Nanobody mutations against a PRC-barrel domain protein, one question at a time

The target is a PRC-barrel domain protein from Phyllobacteriaceae, and the binder is a nanobody. Residues are numbered straight along each chain as shown.

Target: MLKLKHSAFLAAALASSTAFAQGAWTKLEDNVQVPAIGATVDQVEDLDVHNASGTKIGEVDDVLGTDASTPSALVVEFEQGGAYPKEEIVVPLDQFTWENNRLTLNVDAEGVSAMEIWND

Starting nanobody: QVQLVESGGGLVQAGGSLRLSCAVSGRTFSPSAMGWFRQAPGKEREFVATIGWYFGISLYADSVKGRFTISRDTAKNMVFLQMNSLKIEDTALYYCAVVLVIPLGGEVREEDVDYWGQGTQVTVSS

The two are predicted to dock like this:
């Protein structure tokens, strides 16, 4: 007589709950604040992106969060004809600095090429 | 060199108001944010308010939200703190702060401040 134990199948269910979709992003609404820059999402979406040498390499298209109020990443569209991907890329906020009213990307094109492609 | 000069501190009765000013001087100056911190006797210096220099969005500590208003005048390189409904607990030395470089992956902390003023004393009496 086989006895079924819920404990073993609960472990499998917990494994599926730990497989949350990494990179499930929320587009933040225009009026949400980005405190580190002291700007709204709408204002951040107008910013150019520069490399460490000060050359414009792209533009911010969207601000993403892991919830509706917490900025976590930027969607960047890069200038064509360089080493950067043609696709829009999800770039984590920790890859940027804000200085002299300028947004600087601190990772090179090889680093960007390993990042998530934005398809929305 | 960059210098910060605070003014407007003083003695005020609880429920009263004060306006602090901070003037920034220096030949080449382009902050990313300015703000105010305060230090009460026997306590660590704590955040009060910041304002983004370019876009003007403000952030406040919970203890002052609704009572204090930060503002700036970019043409004069000044930042202000309007303090209303003052409480005895607001008694502190208030420091003007300038932040030049903001790494976006974290919170702006006291250690991220590039320049401090000398402080202006605010004393709230009953």
């Amino acid at each position: 007589m086989l006895k079924l134990k819920h404990s073993a199948f609960l472990a499998a269910a917990l494994a599926s709950s730990t497989a949350f979709a990494q990179g499930a992003w929320t587009k933040l609404e225009d009026n949400v604040q980005v405190p580190a820059i002291g700007a709204t999402v709408d204002q951040v979406e107008d910013l150019d992106v520069h490399n460490a040498s000060g050359t414009k390499i792209g533009e911010v298209d969207d601000v993403l969060g892991t919830d509706a109020s917490t900025p976590s990443a930027l969607v960047v569209e890069f200038e064509q004809g360089g080493a950067y991907p043609k696709e829009e890329i999800v770039v984590p906020l920790d890859q940027f600095t804000w200085e002299n009213n300028r947004l600087t990307l601190n990772v090179d094109a090889e680093g960007v090429s390993a990042m998530e492609i934005w398809n929305d | 060199q960059v210098q910060l000069v605070e003014s407007g501190g003083g003695l005020v009765q609880a429920g009263g108001s004060l306006r602090l000013s901070c003037a920034v001087s220096g030949r080449t100056f382009s902050p990313s944010a300015m703000g105010w911190f305060r230090q009460a006797p026997g306590k660590e210096r704590e955040f009060v308010a910041t304002i983004g220099w370019y876009f003007g969005i403000s952030l406040y500590a919970d203890s002052v939200k609704g009572r204090f208003t930060i503002s700036r005048d970019t043409a004069k390189n000044m930042v202000f703190l309007q303090m209303n409904s003052l409480k005895i607990e607001d008694t502190a030395l208030y420091y003007c702060a300038v932040v030049l470089v903001i790494p976006l992956g974290g919170e702006v902390r006291e250690e991220d401040v590039d320049y401090w003023g000398q402080g202006t004393q605010v004393t709230v009496s009953s």

Every structure and every binding outcome here is computed, not measured at the bench.

Is binding to the target preserved in the S58L, L104R variant? No, it's predicted to be far weaker, so the starting design remains the incumbent. L104, in the third CDR loop, nestles among the target's A36, I37, L93 and F96 and pairs backbone to backbone with F96. S58, in the second loop, only grazes Q33. The model finds no reliable placement for the mutant. Arginine's charge probably suits that greasy pocket badly, though S58L may share the blame.

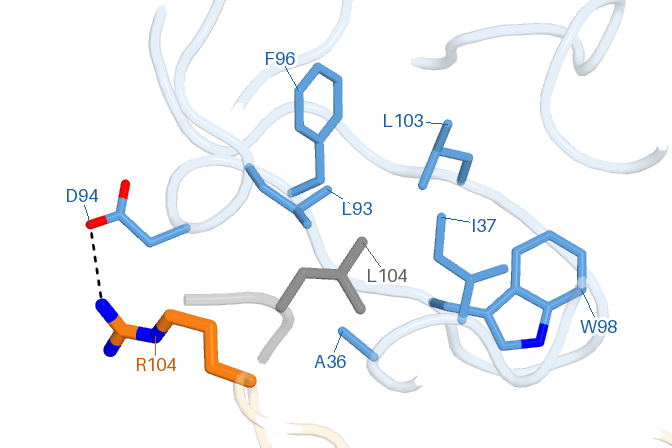
Close-up of L104R, with the old side chain gray, the new one orange and the target's residues, including I37, L93 and F96, blue. Dashes in these pictures mark polar contacts in a single prediction; some don't hold up in repeat predictions, and the text doesn't count them.

Would the binder bind better or worse after S58T and G105I? Far worse, by the model's reckoning, and neither mutation is kept. Both original residues make only light contact: S58 with Q33, and G105, in the third loop, with L93 and D94. The mutant's position is too uncertain to read new contacts from. Isoleucine may be too bulky where glycine had no side chain at all, but the pair can't be separated.

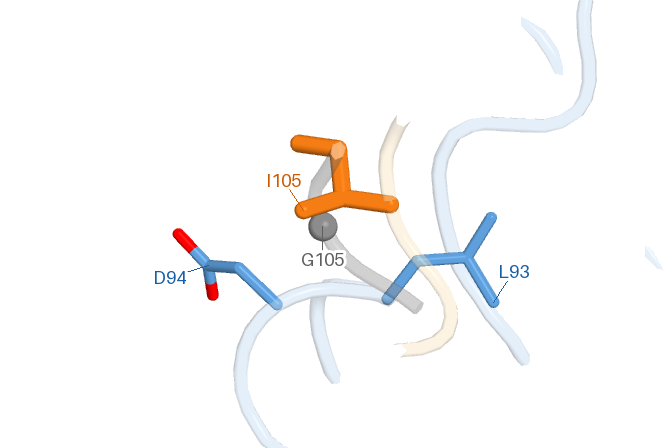
Close-up of G105I, laid onto the earlier design's pose, with the target's L93 and D94.

I'm sorry to bother you, but could you say whether Y54H with I102D is a favourable change for binding the target? No, unfavourable: predicted binding drops a long way, and the incumbent stands. In the incumbent, Y54 of the second loop lies against N101, while I102 of the third loop sits against A36 and W98 and shares a backbone-to-backbone hydrogen bond with W98. The mutant has no dependable pose. A likely problem is aspartate's charge against A36 and W98, with the histidine's part unknown.

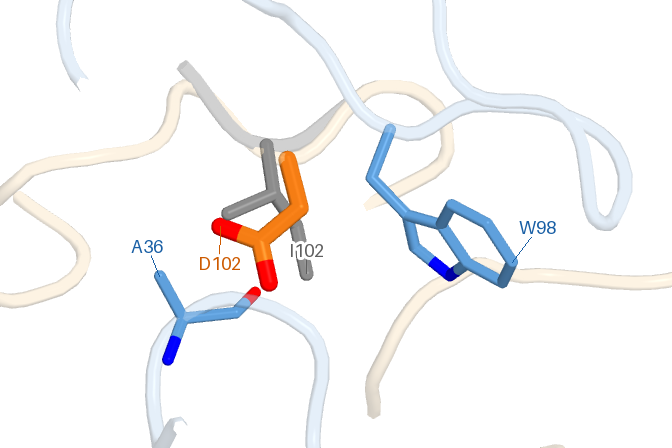
Close-up of I102D, with the target's A36 and W98.

Does F55A together with P103R confer improved recognition of the target? No, recognition is predicted to worsen greatly, and both mutations are dropped. F55, in the second loop, reaches I37, A39, Q43, L47 and W98, while P103, in the third, just skims F96 and T97. The model can't place this mutant with confidence. Alanine is much smaller than phenylalanine and can't cover the same ground, which may account for much of the loss, though P103R was never tested apart from it.

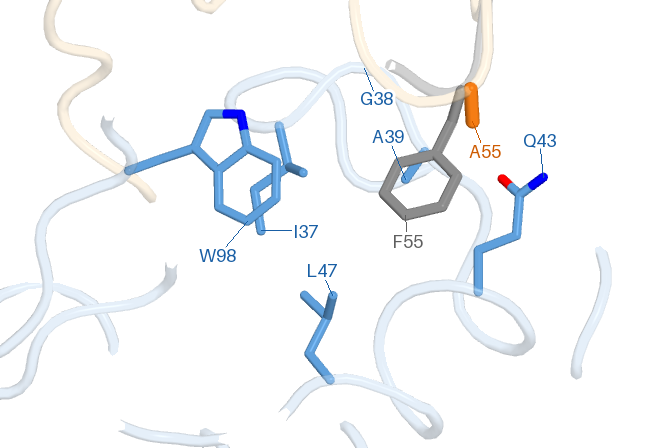
Close-up of F55A, laid onto the earlier design's pose, with target residues including I37, A39, Q43 and W98.

Would it be possible for you to tell me how binding shifts, if at all, with the S32D variant of this binder? It shifts sharply downward in the prediction, and S32 stays. This serine, in the first loop, uses its side chain to hydrogen-bond the backbone of W98. With aspartate there, the mutant no longer settles into a trustworthy pose. The new negative charge is a plausible culprit, since the target already has one beside W98, at E99. As a lone mutation, S32D carries the whole loss.

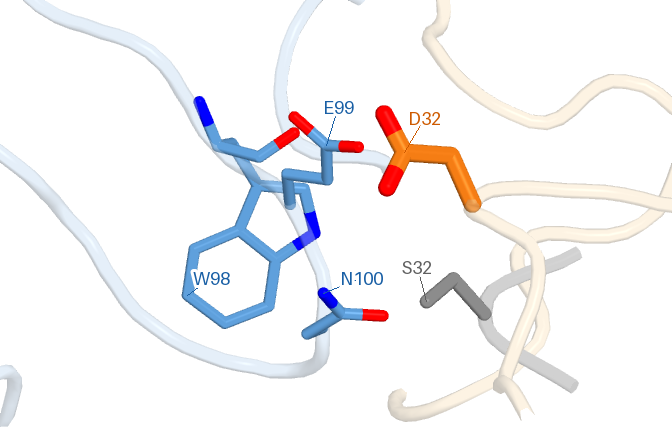
Close-up of S32D, with the target's W98, E99 and N100.

Is binding to the target preserved in the S58A, L104F variant? No, it's reduced, according to the model, and the incumbent is unchanged. A58 grazes Q33 just as the serine did. F104 keeps L93 and gains D94, but gives up A36, I37, F96 and the backbone pairing with F96. Elsewhere, F55 loses I37, and the backbone hydrogen bonds from I57 to G38 and from I102 to W98 disappear. Phenylalanine's larger, flat ring may not fit leucine's place, although the two mutations came together.

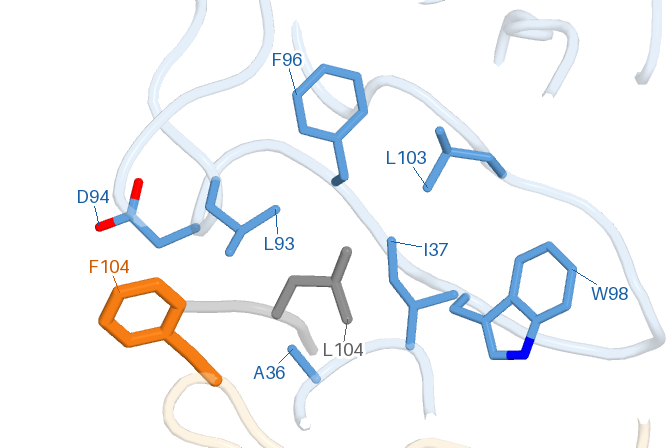
Close-up of L104F, with target residues including I37, L93, D94 and F96.

Would the binder bind better or worse after I57F? Worse, the model predicts, so isoleucine keeps its place. I57, in the second loop, touches Q33, G38, A39 and T40 and pairs with G38 through the backbone. F57 still meets Q33 and G38 but loses the other two and the backbone bond. L104 picks up T97 and L103, which evidently doesn't make up for it. The bulky ring probably disturbs the close backbone pairing.

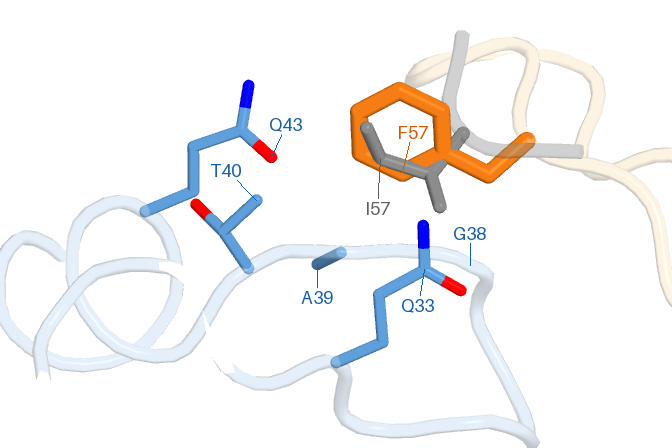
Close-up of I57F, with the target's Q33, G38, A39, T40 and Q43.

I'm sorry to bother you, but could you say whether G52I plus L104T is a favourable change for binding the target? No, unfavourable, and by a large predicted margin; the incumbent carries on. G52, in the second loop, lightly meets I37 and G38, while L104 fills its greasy spot by A36, I37, L93 and F96. No dependable pose emerges for the mutant. Threonine is smaller and more polar than leucine, so it likely fills that spot poorly, but G52I could also contribute.

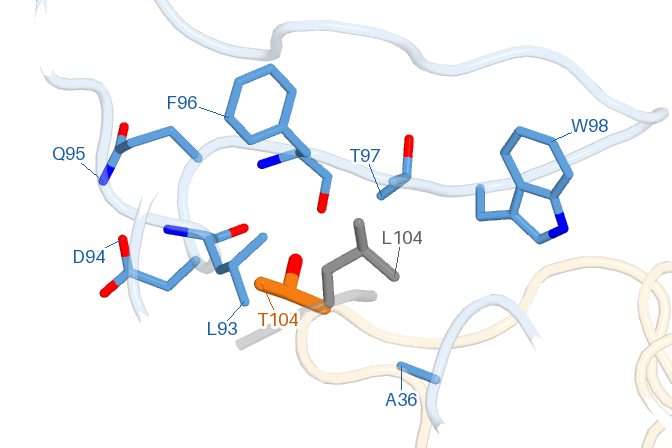
Close-up of L104T, laid onto the earlier design's pose, with target residues including A36, L93 and F96.

Does S32I with V101I confer improved recognition of the target? Yes, recognition is predicted to improve, and this mutant becomes the incumbent. I32 trades the serine's hydrogen bond for contact with A36, I37 and W98. I101, in the third loop, keeps E99 and adds T97. S30 now hydrogen-bonds N101, P103 meets D94 and E107 meets P35, while I102 loses W98 and L104 loses A36. Extra greasy surface may be what helps, but this result alone can't say which isoleucine matters.

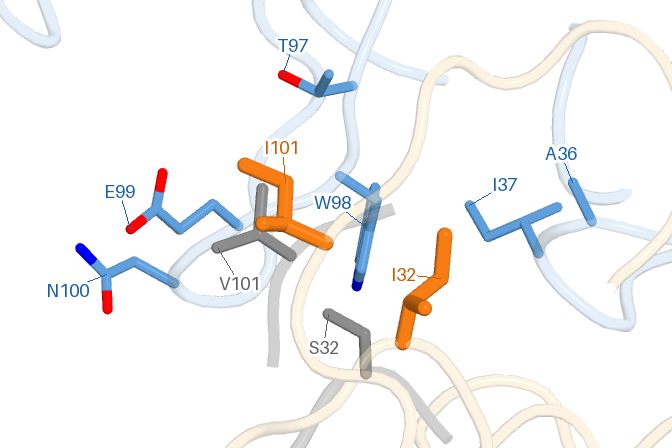
Close-up of S32I and V101I, with target residues including A36, I37, T97, W98 and E99.

Would it be possible for you to tell me how binding shifts, if at all, with the S58N, E111R variant of this binder? It shifts far downward in the prediction, and the incumbent holds. S58 still only grazes Q33, and E111, in the third loop, has no steady contact with the target. The mutant's pose is unreliable, so nothing can be said about what N58 or R111 touches. The contacts don't explain so large a loss.

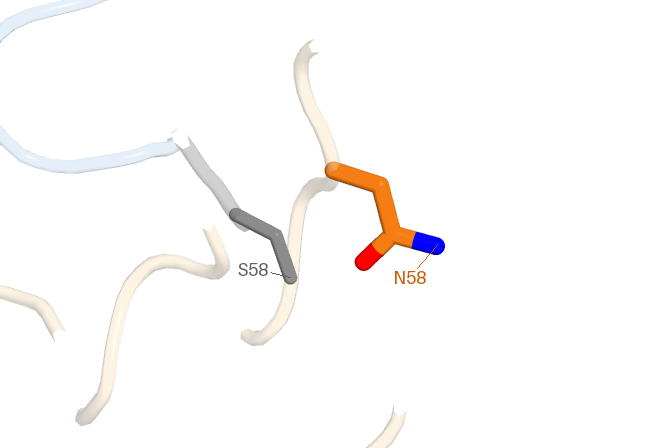
Close-up of S58N, where no target residue is close enough to be drawn.

Is binding to the target preserved in the I101V variant? No, it's predicted to be far weaker, so I101 stays. This single mutation undoes half of the earlier pair, which suggests that I101 matters in this incumbent. Yet V101 rests against the same two residues, T97 and E99, so the contact list doesn't account for the drop. Valine is one carbon smaller, and may simply fill the space less well.

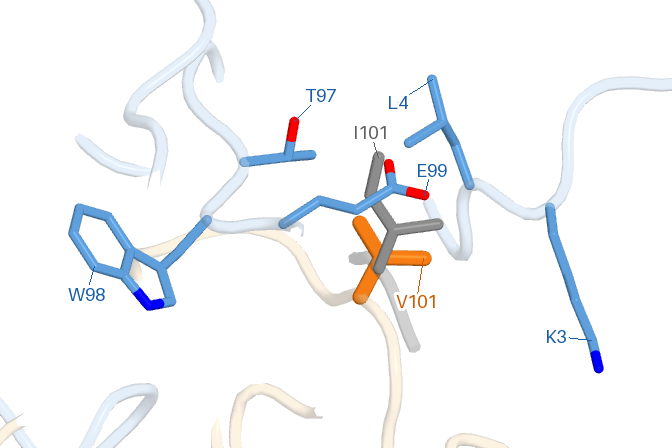
Close-up of I101V, with target residues including T97, W98 and E99.

Would the binder bind better or worse after I57G? Better, the model predicts, and G57 joins the incumbent. Glycine gives up the isoleucine's contacts with Q33, A39 and T40 but keeps the backbone hydrogen bond with G38. G105 gains a backbone pairing with P35, while E107 lets go of P35. Set beside I57F, which lost the G38 bond, this suggests that the backbone pairing counts for more here than side-chain bulk.

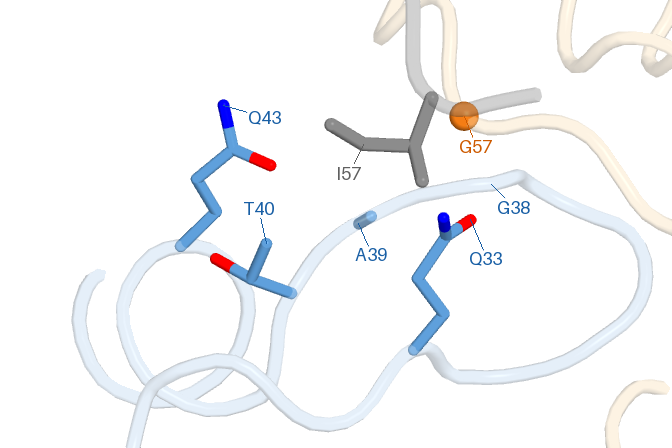
Close-up of I57G, with the target's Q33, G38, A39, T40 and Q43.

I'm sorry to bother you, but could you say whether I101Q with P103H is a favourable change for binding the target? No, unfavourable: the predicted loss is large, and both residues are retained. Q101 still lies against T97 and E99, and its backbone even gains a hydrogen bond to K5. H103 swaps the proline's firm contact with D94 for glancing ones with D94, F96, T97 and N106. L104 adds W98 and L103. Glutamine's polarity may suit this spot less than isoleucine, but the two mutations are tangled together.

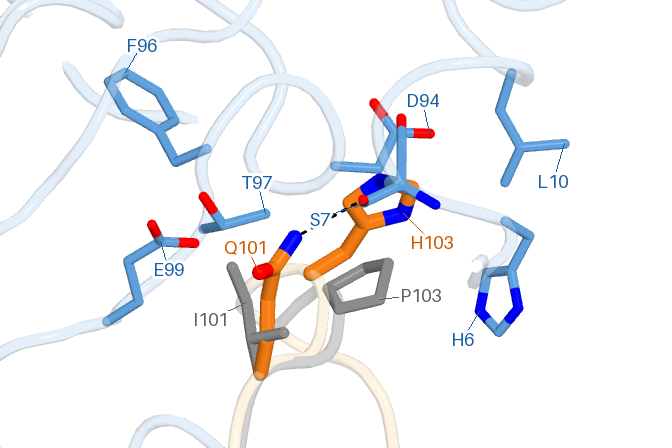
Close-up of I101Q and P103H, with the old binder laid onto the new pose and target residues including D94, T97 and E99.

Does I32S together with P103S confer improved recognition of the target? Yes, recognition is predicted to improve, and the incumbent now carries S32 and S103. S32 again hydrogen-bonds the backbone of W98, replacing I32's contacts with A36, I37 and W98. S103 only skims A36, D94, F96 and T97. I102 regains its backbone pairing with W98 and adds I37, and L104 adds L103. Lost are S58's backbone bond to Q33 and G105's pairing with P35. The restored polar contact may help, but the credit can't be divided.

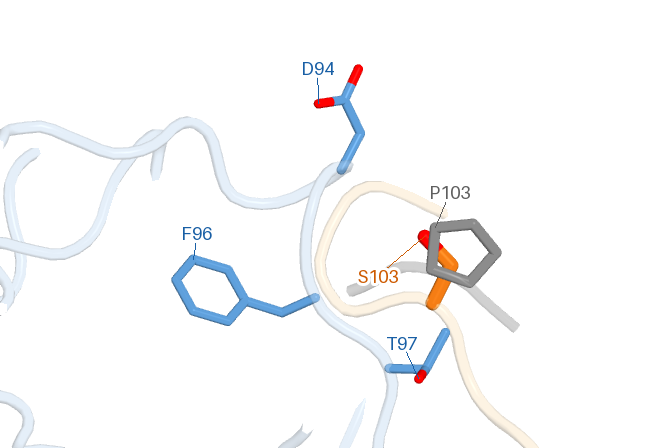
Close-up of P103S, with the target's D94, F96 and T97.

Would it be possible for you to tell me how binding shifts, if at all, with the Y54H, L104W variant of this binder? It shifts far downward, by prediction, and neither mutation is adopted. H54 hydrogen-bonds N101 but loses Y54's contact with W98. W104 keeps I37 and L93 and gains V34, yet loses F96, T97, L103 and the backbone pairing with F96. I102 gains W98, and L59 loses P35. Tryptophan is probably too large for leucine's place, with Y54H a possible accomplice.

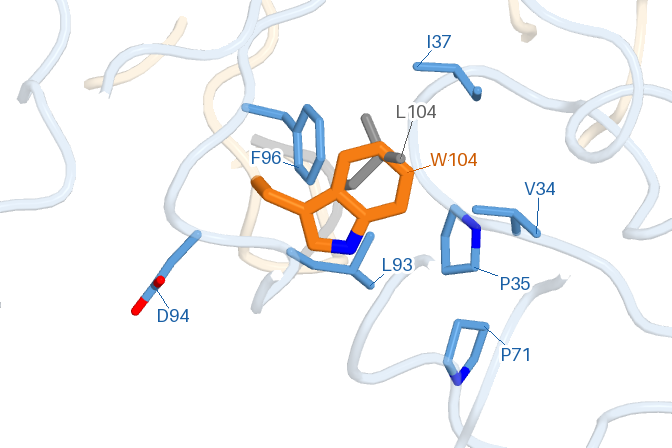
Close-up of L104W, with the old binder laid onto the new pose and target residues including V34, I37, L93 and F96.

Is binding to the target preserved in the F55L, G106R variant? No, it's reduced in the prediction, and the incumbent is kept. L55 holds on to A39, Q43 and W98, and its backbone gains a hydrogen bond to Q43, but it loses I37. R106 grazes A36 much as G106 did. Y54 gains N100 and I102 gains W98, without rescuing the mutant. The missing aromatic ring may be the cost, though G106R can't be cleared.

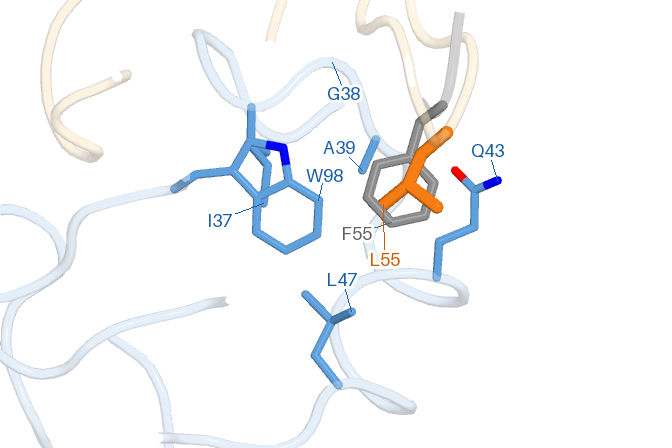
Close-up of F55L, with target residues including I37, A39, Q43 and W98.

The overall best is therefore the mutant that brought in S32 and S103. It differs from the starting nanobody by I57G, V101I and P103S, and is predicted to bind far better.

Final nanobody: QVQLVESGGGLVQAGGSLRLSCAVSGRTFSPSAMGWFRQAPGKEREFVATIGWYFGGSLYADSVKGRFTISRDTAKNMVFLQMNSLKIEDTALYYCAVVLIISLGGEVREEDVDYWGQGTQVTVSS

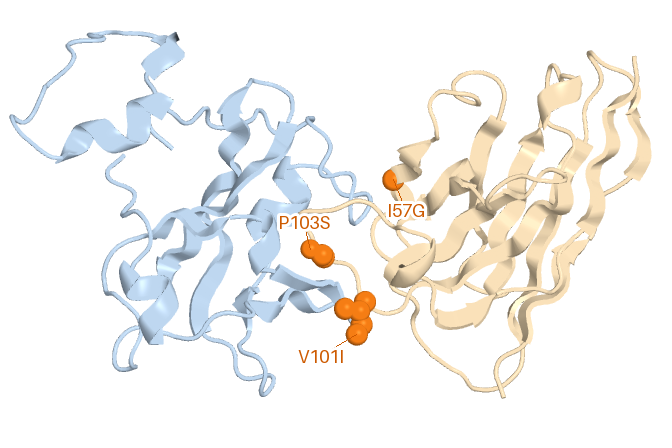
The whole final complex, with the target pale blue, the binder pale orange and the side chains that differ from the start as orange spheres.

What does this target want from a binder? The predictions favor a medium-sized greasy side chain at 104, set among I37, L93, F96, T97 and L103. Arginine, threonine, phenylalanine and tryptophan all came with losses there, though always beside a second mutation. They favor an aromatic at 55, against I37, A39, Q43 and W98; alanine and leucine both fared worse, again in pairs.

The clearest lessons come from single mutations. At 57, glycine beats isoleucine, which beats phenylalanine, so keep the backbone bond to G38 and avoid bulk. At 101, isoleucine is strongly preferred to valine beside T97 and E99. At 32, avoid aspartate; serine serves well by bonding W98's backbone, but isoleucine also appeared in an improved pair, so that choice stays open.

More tentatively, keep I102 greasy beside A36 and I37, with its backbone paired to W98, and keep Y54 against W98 and N101. Serine at 103 is promising but untested alone. Changes at 52, 58, 105, 106 and 111 appeared only in losing pairs, so they call for caution rather than a rule. Above all, the predictions favor avoiding charge in the greasy patch and protecting the backbone pairings with G38, F96 and W98.